# Exploring a nanobody interface with a Streptomyces carrier protein

The starting design is a nanobody whose three binding loops (CDRs) rest against helices and adjoining loops of a carrier domain-containing protein from an unclassified Streptomyces. All structures and binding outcomes here are computed, not measured.

Target sequence: MTCESPVTSALTTVLTEKFEVDPAAVHPDATLESLDLDSLALAELALALQEELGVKVEESEATKHTTVAGLTAALSAKCAAAGAR

Starting nanobody: EVQLVESGGRLVRTGGSLRLSCAASGYTSSLGIMGWFRQAPGKEREVVAAILLLSGFAWYADSVKGRFTISRDNAKNTVYLQMNSLKPEDTAVYYCARRAPGGDDYFSEESYAYWGQGTQVTVSS

Structure prediction before any mutation:
Amino acid sequence: MTCESPVTSALTTVLTEKFEVDPAAVHPDATLESLDLDSLALAELALALQEELGVKVEESEATKHTTVAGLTAALSAKCAAAGAR
Amino acid sequence: EVQLVESGGRLVRTGGSLRLSCAASGYTSSLGIMGWFRQAPGKEREVVAAILLLSGFAWYADSVKGRFTISRDNAKNTVYLQMNSLKPEDTAVYYCARRAPGGDDYFSEESYAYWGQGTQVTVSS
């Protein structure tokens, strides 16, 4: 089992519920900048994802140029090392 | 500080159903991971199921997939384990647990910092 499903679920829910991002705007090619997340919001996003998923989220992984798909892939790789196959 | 209290464990027949509850008190958050673990006599404790509290995404051990369902009610700070089609090998003490923030592993019991006292489930033939 990969970690992609729990990561996708967490990212989508945090963006829509914590940051009030329109669910229709959350598509794989969307950059975090295109979701109107400024640098403070990006830092808060990383912390919320870290809390929800229980994995460390580096600032370099959630930048304004990062896409939703890119962030999903980066976070999924982190949890795969621990338990998912 | 979080306190977890399991309830609902009892004796049931093979093929029966049972629902466990885990009530959380103290500092609680709508974010994070809670899980159910079990320990049968003479065996190591193993993960049964886990849930992301905000999103509701659930994961299950292969041995219980299709028979057990984990769920949560964030308004009540409670997590449930619905157990159907119970087998004698499901006999164990069941624990709920809450994962520590910032850990590296969803599924390892070493990543869980807060544990309940356990509730005994016994499945008779």
């Amino acid at each position: 089992m990969t970690c992609e499903s729990p990561v996708t679920s967490a990212l989508t829910t945090v963006l829509t519920e914590k940051f009030e991002v329109d669910p229709a705007a959350v598509h794989p090619d969307a950059t975090l900048e295109s979701l109107d997340l400024d640098s403070l919001a990006l830092a808060e996003l990383a912390l919320a994802l870290q809390e929800e998923l229980g994995v460390k989220v580096e600032e370099s992984e959630a930048t304004k140029h990062t896409t939703v798909a890119g962030l999903t892939a980066a976070l999924s790789a982190k949890c795969a090392a621990a338990g998912a196959r | 500080e979080v306190q977890l209290v399991e309830s609902g464990g009892r004796l049931v027949r093979t093929g029966g159903s049972l629902r466990l509850s885990c009530a959380a008190s103290g500092y609680t958050s709508s974010l994070g991971i809670m899980g159910w673990f079990r320990q049968a006599p003479g065996k190591e404790r193993e993960v049964v199921a886990a849930i992301l509290l905000l999103s509701g995404f659930a994961w299950y051990a292969d041995s219980v997939k299709g028979r057990f369902t984990i769920s949560r009610d964030n308004a009540k700070n409670t997590v449930y384990l619905q157990m159907n089609s119970l087998k004698p090998e499901d006999t164990a003490v069941y624990y709920c647990a809450r994962r520590a923030p910032g850990g590296d592993d969803y599924f390892s019991e070493e990543s869980y910092a807060y544990w309940g006292q356990g509730t005994q489930v016994t499945v008779s033939s």

CDR1 meets target E51, E52 and L53, CDR2 covers the target helix running from P6 past T13, and CDR3 reaches target G54 and C79. Numbering is sequential along each chain, not an antibody scheme, and residues belong to the binder unless marked as the target's. Each variant modifies the current lead, initially the starting design, and is compared with it.

## 1. R99Y

In CDR3, R99 hydrogen-bonds to the backbone of target G54. Would dropping R99Y mean missing a better binder?

Prediction: Yes, it binds far better and becomes the current lead. Y99 rests against target G54, where a flat ring may suit the exposed glycine backbone. D105 gains a salt bridge to target R85, and S55 a hydrogen bond to target E52.

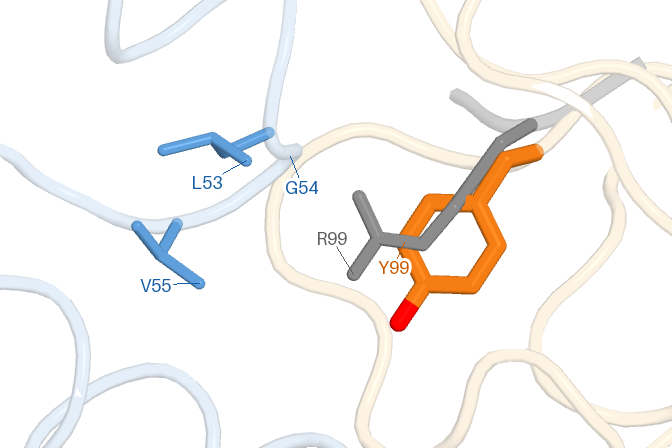
R99Y (old side chain gray, new orange) beside target L53, G54 and V55 (blue). Only one of the repeated predictions is pictured each time, with dashes for its possible hydrogen bonds; the text goes by what most predictions agree on, which may be fewer bonds.

## 2. L54T

CDR2's L54 touches target T13 and V14 and makes a backbone hydrogen bond to target E52. Is L54T deleterious to binding?

Prediction: Yes, it is deleterious. T54 hydrogen-bonds to target E52, but S55 loses its bonds there. Threonine is probably too short to replace leucine's packing against the helix.

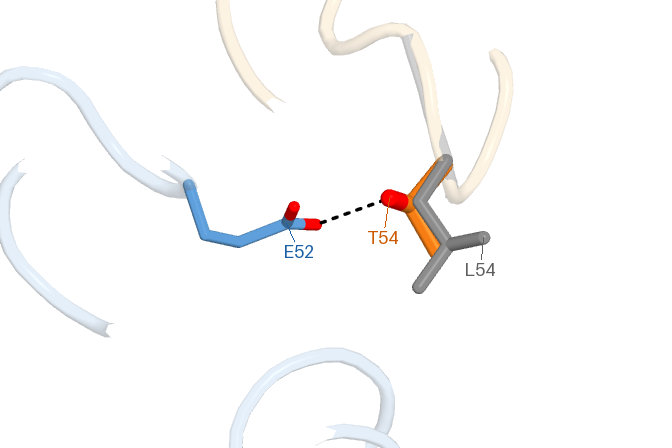
L54T near target E52, with the old binder overlaid on the new pose.

## 3. L54T and F57Y

Both positions face the same helix, with F57 covering target S5, P6 and S9. Does pairing L54T with F57Y disrupt association?

Prediction: Yes, association suffers. Y57 hydrogen-bonds to target T2's backbone but leaves target S5 and S9. The added hydroxyl does not rescue L54T.

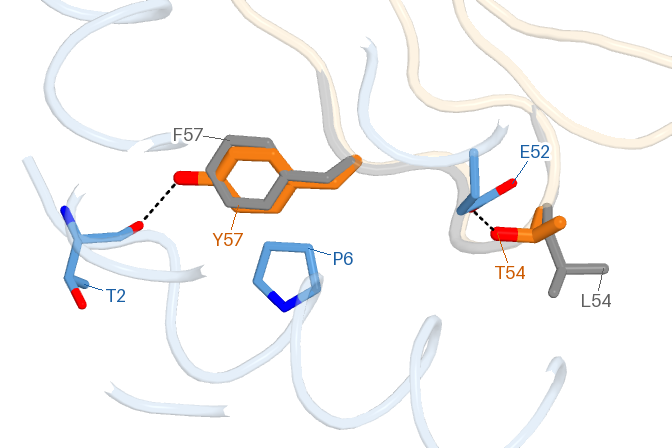
L54T and F57Y near target T2, P6 and E52, with the old binder overlaid.

## 4. L31R and D104L

CDR1's L31 touches target A48, E51 and E52, while CDR3's D104 grazes target A82. Do L31R and D104L strengthen binding?

Prediction: No, binding gets much weaker, although R31 forms a salt bridge with target E51 and L104 a backbone hydrogen bond with target G83. Repulsion between R31 and nearby target K18 may contribute, but neither mutation is tested alone.

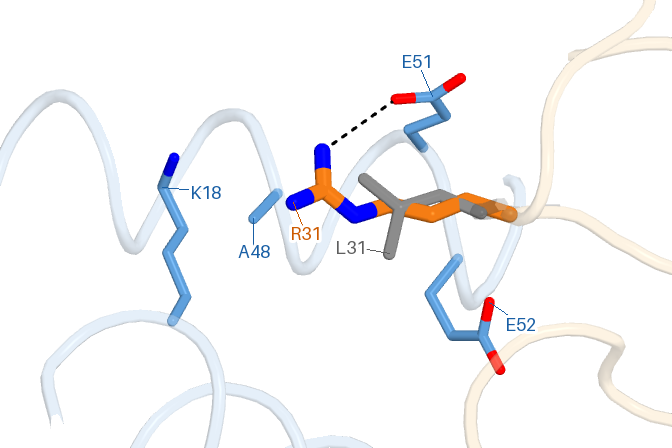
L31R among target K18, A48, E51 and E52.

## 5. R98L and F107Y

In CDR3, R98 brushes target E51, and F107 currently lacks a steady partner. Do R98L and F107Y reduce affinity?

Prediction: Yes, affinity seems to decrease. Y107 reaches target M1, G83 and R85, but L98 makes no lasting contact and Y106 stops packing against target L53. The pair may reshape the loop.

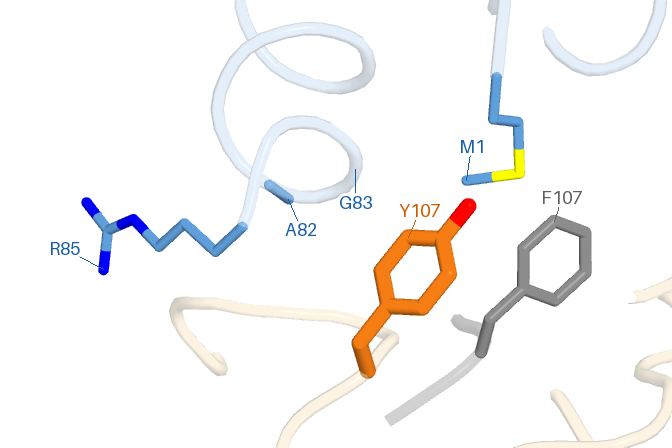
F107Y with target M1, A82, G83 and R85.

## 6. S55M and Y106W

CDR2's S55 touches target S9 and T13 and hydrogen-bonds to target E52. CDR3's Y106 leans on target L53 and bonds to its backbone. Do S55M and Y106W help or harm binding?

Prediction: They harm it greatly, leaving no reliable binding pose. Both add bulk and remove a hydroxyl, so crowding or lost hydrogen bonds could be responsible.

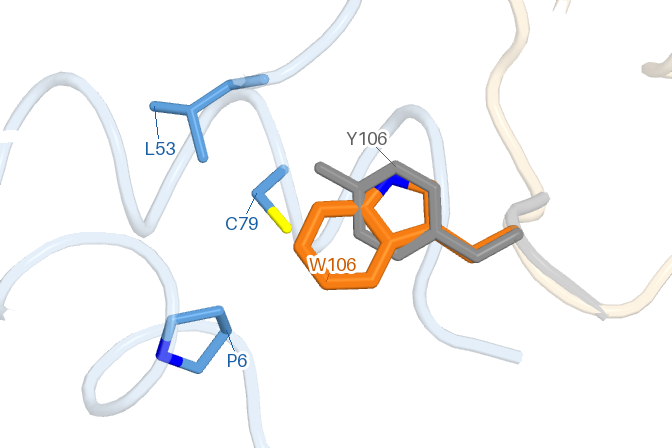
Y106W overlaid on the earlier pose, near target P6, L53 and C79.

## 7. S55Q

S55 sits between target S9, T13 and E52. Would skipping S55Q mean overlooking a better binder?

Prediction: No, binding declines. Q55 bonds to target P6's backbone instead of target E52, the pose shifts, and CDR1 loses contact with target E51. This space seems better suited to a small residue.

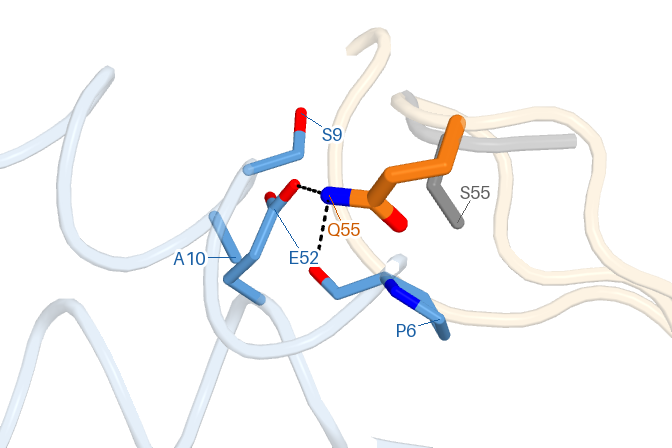
S55Q near target P6, S9, A10 and E52, with the old binder overlaid.

## 8. F57I

F57 lies across target S5, P6 and S9. Is F57I detrimental to binding?

Prediction: Yes, severely, and the nanobody cannot be placed with confidence. Hydrophobicity alone appears insufficient: branched isoleucine lacks the flat face that an aromatic ring offers proline.

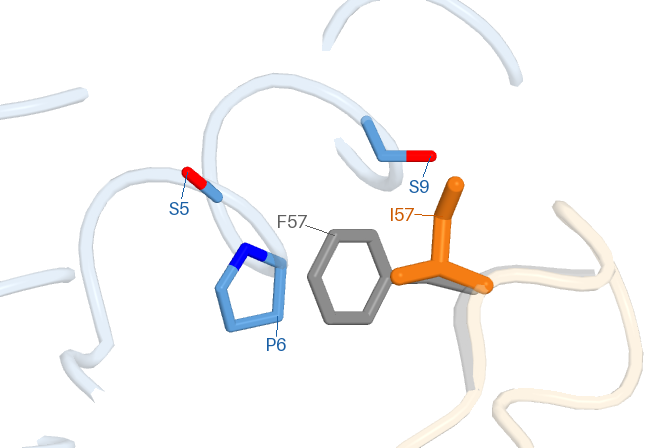
F57I overlaid on the earlier pose, near target S5, P6 and S9.

## 9. G32N and I33R

In CDR1, G32's backbone hydrogen-bonds to target E52, and I33 touches target L53. Do G32N and I33R disrupt association?

Prediction: Yes, badly, and no dependable pose emerges. Asparagine may crowd the backbone's approach, or arginine may bury a charge against leucine.

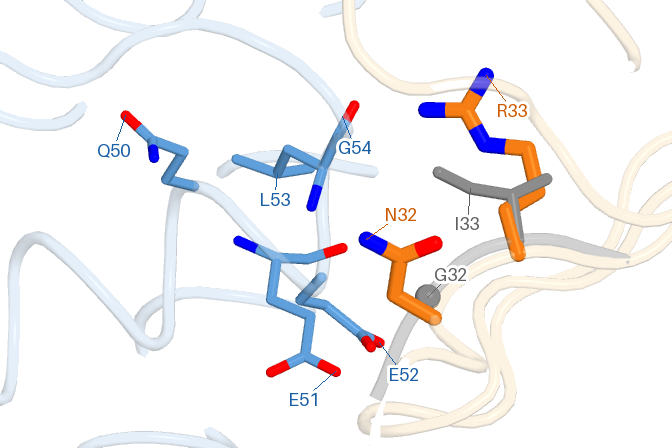
G32N and I33R overlaid on the earlier pose, along target Q50 to G54.

## 10. G102E and D105E

In CDR3, G102 skims target G54, while D105 pairs with target R85 and shares a backbone hydrogen bond with target A82. Do G102E and D105E strengthen binding?

Prediction: No, binding stays about the same, so neither is kept. E102 finds no steady partner and E105 preserves the salt bridge, which may explain the tolerance.

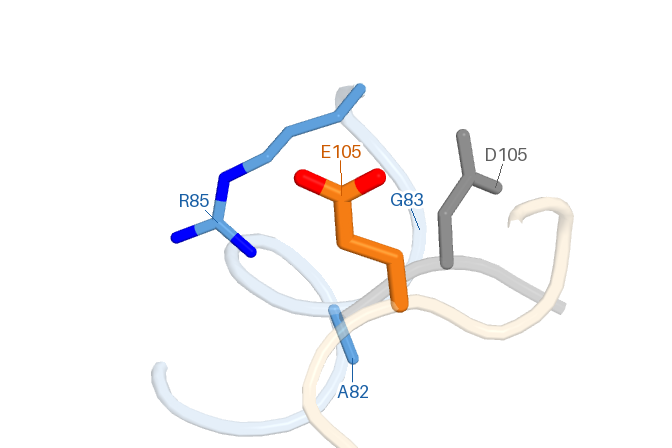
D105E beside target A82, G83 and R85.

## 11. I33V and L52I

I33 contacts target L53, and CDR2's L52 contacts target P6. Do I33V and L52I reduce affinity?

Prediction: No, affinity seems to increase, and both join R99Y in the current lead. V33 retains its contact, while I52 spans target P6 and L53. The pose shifts, bringing L54 onto target A10 and separating S29 and L31 from target E51. Together, the mutations may fit this hydrophobic patch more snugly.

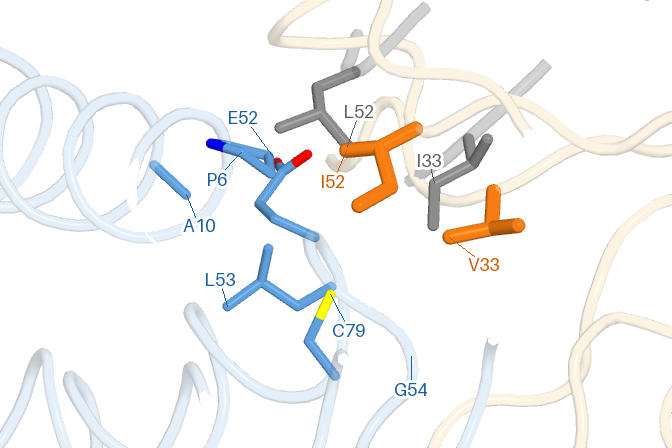
L52I and I33V with target P6, A10, E52, L53, G54 and C79.

## 12. P101R and Y106F

CDR3's P101 now rests on target Q50 and E51. Y106 lies against target A82 and G83, still bonding to target L53's backbone. Do P101R and Y106F help or harm binding?

Prediction: They do great harm, and the pose becomes uncertain. Losing either proline's rigidity or tyrosine's hydroxyl could explain this.

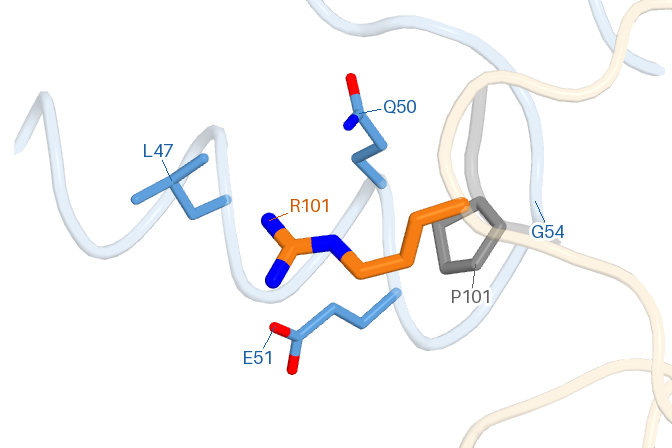
P101R overlaid on the earlier pose, near target L47, Q50, E51 and G54.

## 13. D104M and F107D

D104 scarcely reaches target A82, while F107 now lies against target R85. Would discarding D104M with F107D cost us a better binder?

Prediction: No, binding falls sharply, with no trustworthy pose. Aspartate might be expected to suit arginine, but losing the ring or changing position 104 may outweigh any attraction.

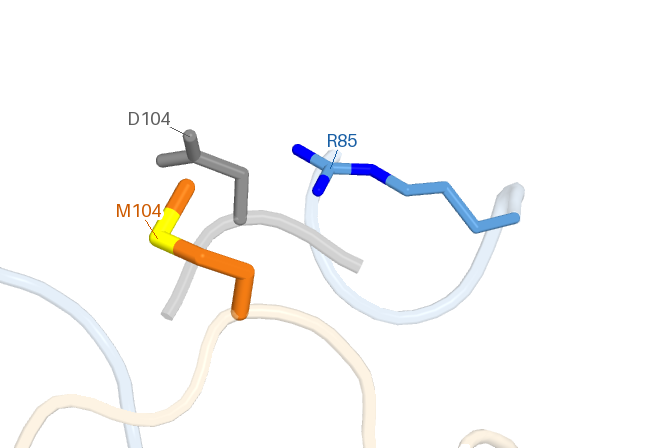
D104M with target R85.

## 14. G102Y and Y106H

G102 now shares a backbone hydrogen bond with target G54, and Y106 bridges target L53 and A82. Is combining G102Y and Y106H deleterious?

Prediction: Yes, strongly, and no clear pose remains. The loop may need glycine's flexibility, or histidine may be too short to bridge the gap.

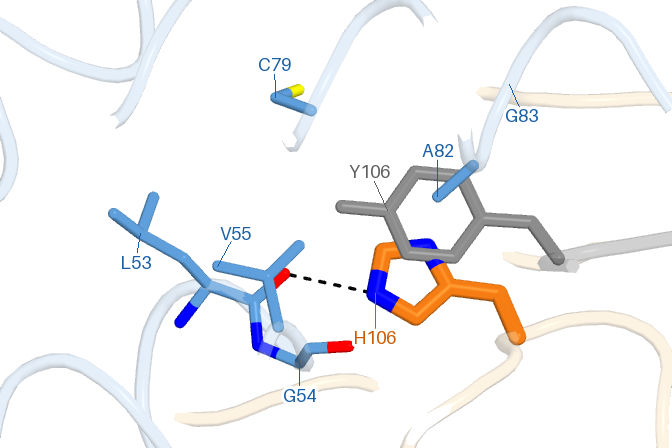
Y106H among target L53, G54, V55, C79, A82 and G83.

## 15. P101L and Y106M

P101 meets target Q50 and E51, while Y106 meets target L53, A82 and G83. Do P101L and Y106M disrupt association?

Prediction: Yes, greatly, leaving the placement unresolved. These flexible, nonpolar replacements may loosen the loop, and methionine cannot donate tyrosine's hydrogen bond.

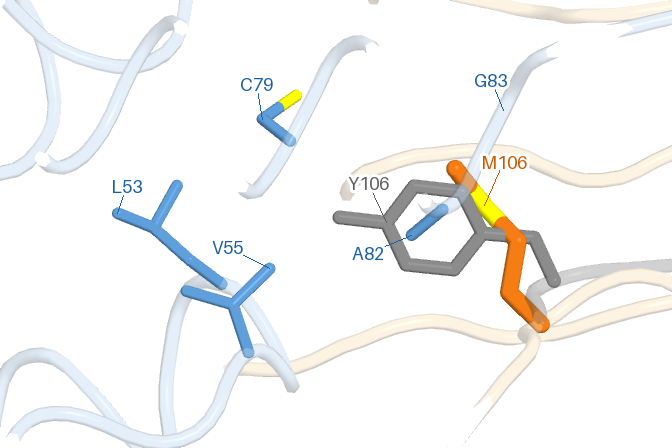
Y106M overlaid on the earlier pose, near target L53, V55, C79, A82 and G83.

## 16. D105I

In the current lead, D105 only brushes target A82. Does D105I strengthen binding?

Prediction: No, binding gets far weaker, without a convincing pose. The contacts do not explain this. Given the earlier tolerance of glutamate, the loop may need an acidic or polar residue here.

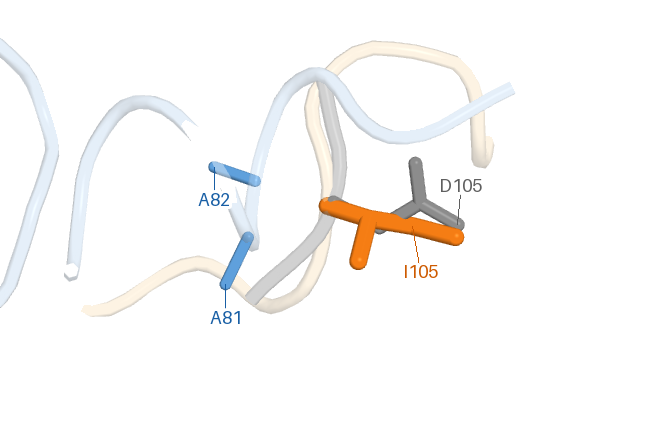
D105I overlaid on the earlier pose, near target A81 and A82.

## 17. F107V

F107 leans against target R85. Does F107V reduce affinity?

Prediction: Yes, affinity seems to drop steeply, and no reliable pose is found. Valine probably lacks the reach and flat surface to lie along arginine.

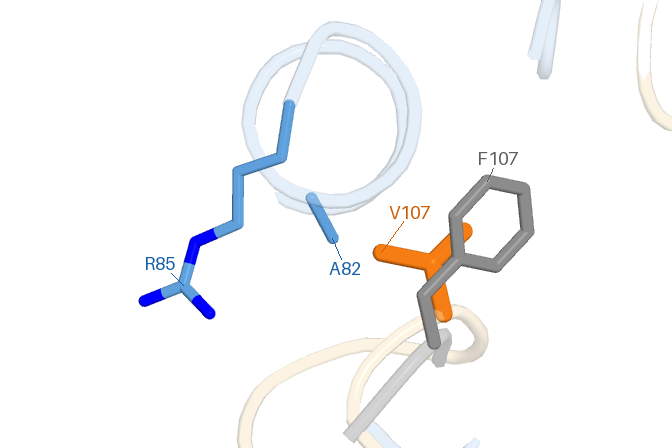
F107V beside target A82 and R85.

## 18. F57A and W59R

In CDR2, F57 covers target P6, and W59 covers target C3, C79 and G83. Do F57A and W59R help or harm binding?

Prediction: They harm it severely, and the pose is undetermined. Removing both aromatic side chains likely strips away important packing, consistent with F57I.

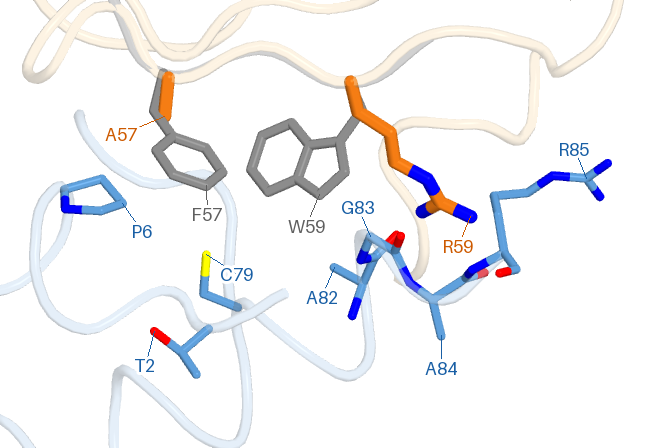
W59R and F57A overlaid on the earlier pose, near target residues including P6, C79 and G83.

## What this target wants

The best design carries I33V, L52I and R99Y, and is predicted to bind far better than the start, with a confidently modelled interface.

Final nanobody: EVQLVESGGRLVRTGGSLRLSCAASGYTSSLGVMGWFRQAPGKEREVVAAIILLSGFAWYADSVKGRFTISRDNAKNTVYLQMNSLKPEDTAVYYCARYAPGGDDYFSEESYAYWGQGTQVTVSS

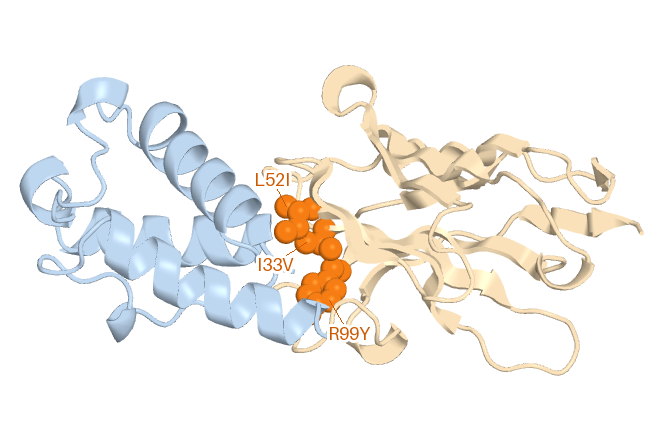
The final complex, with the target pale blue, the binder pale orange and mutated side chains as orange spheres.

The predictions favor aliphatic side chains at 33 and 52 against target L53 and P6, and leucine at 54 along target A10 and T13. They also favor aromatic rings: Y99 on target G54, the largest gain, F57 on target P6, and F107 on target R85. W59 and Y106 appear to anchor the binder around target G83, though neither is mutated alone.

Close backbone hydrogen bonding to target E52 and G54 suggests keeping G32, G102 and G103, along with neighboring P101. Position 55 seems best kept small and 105 acidic. The predictions discourage replacing interface rings, shortening L54 or combining mutations that put arginine into CDR1. A new hydrogen bond or salt bridge does not by itself ensure better predicted binding.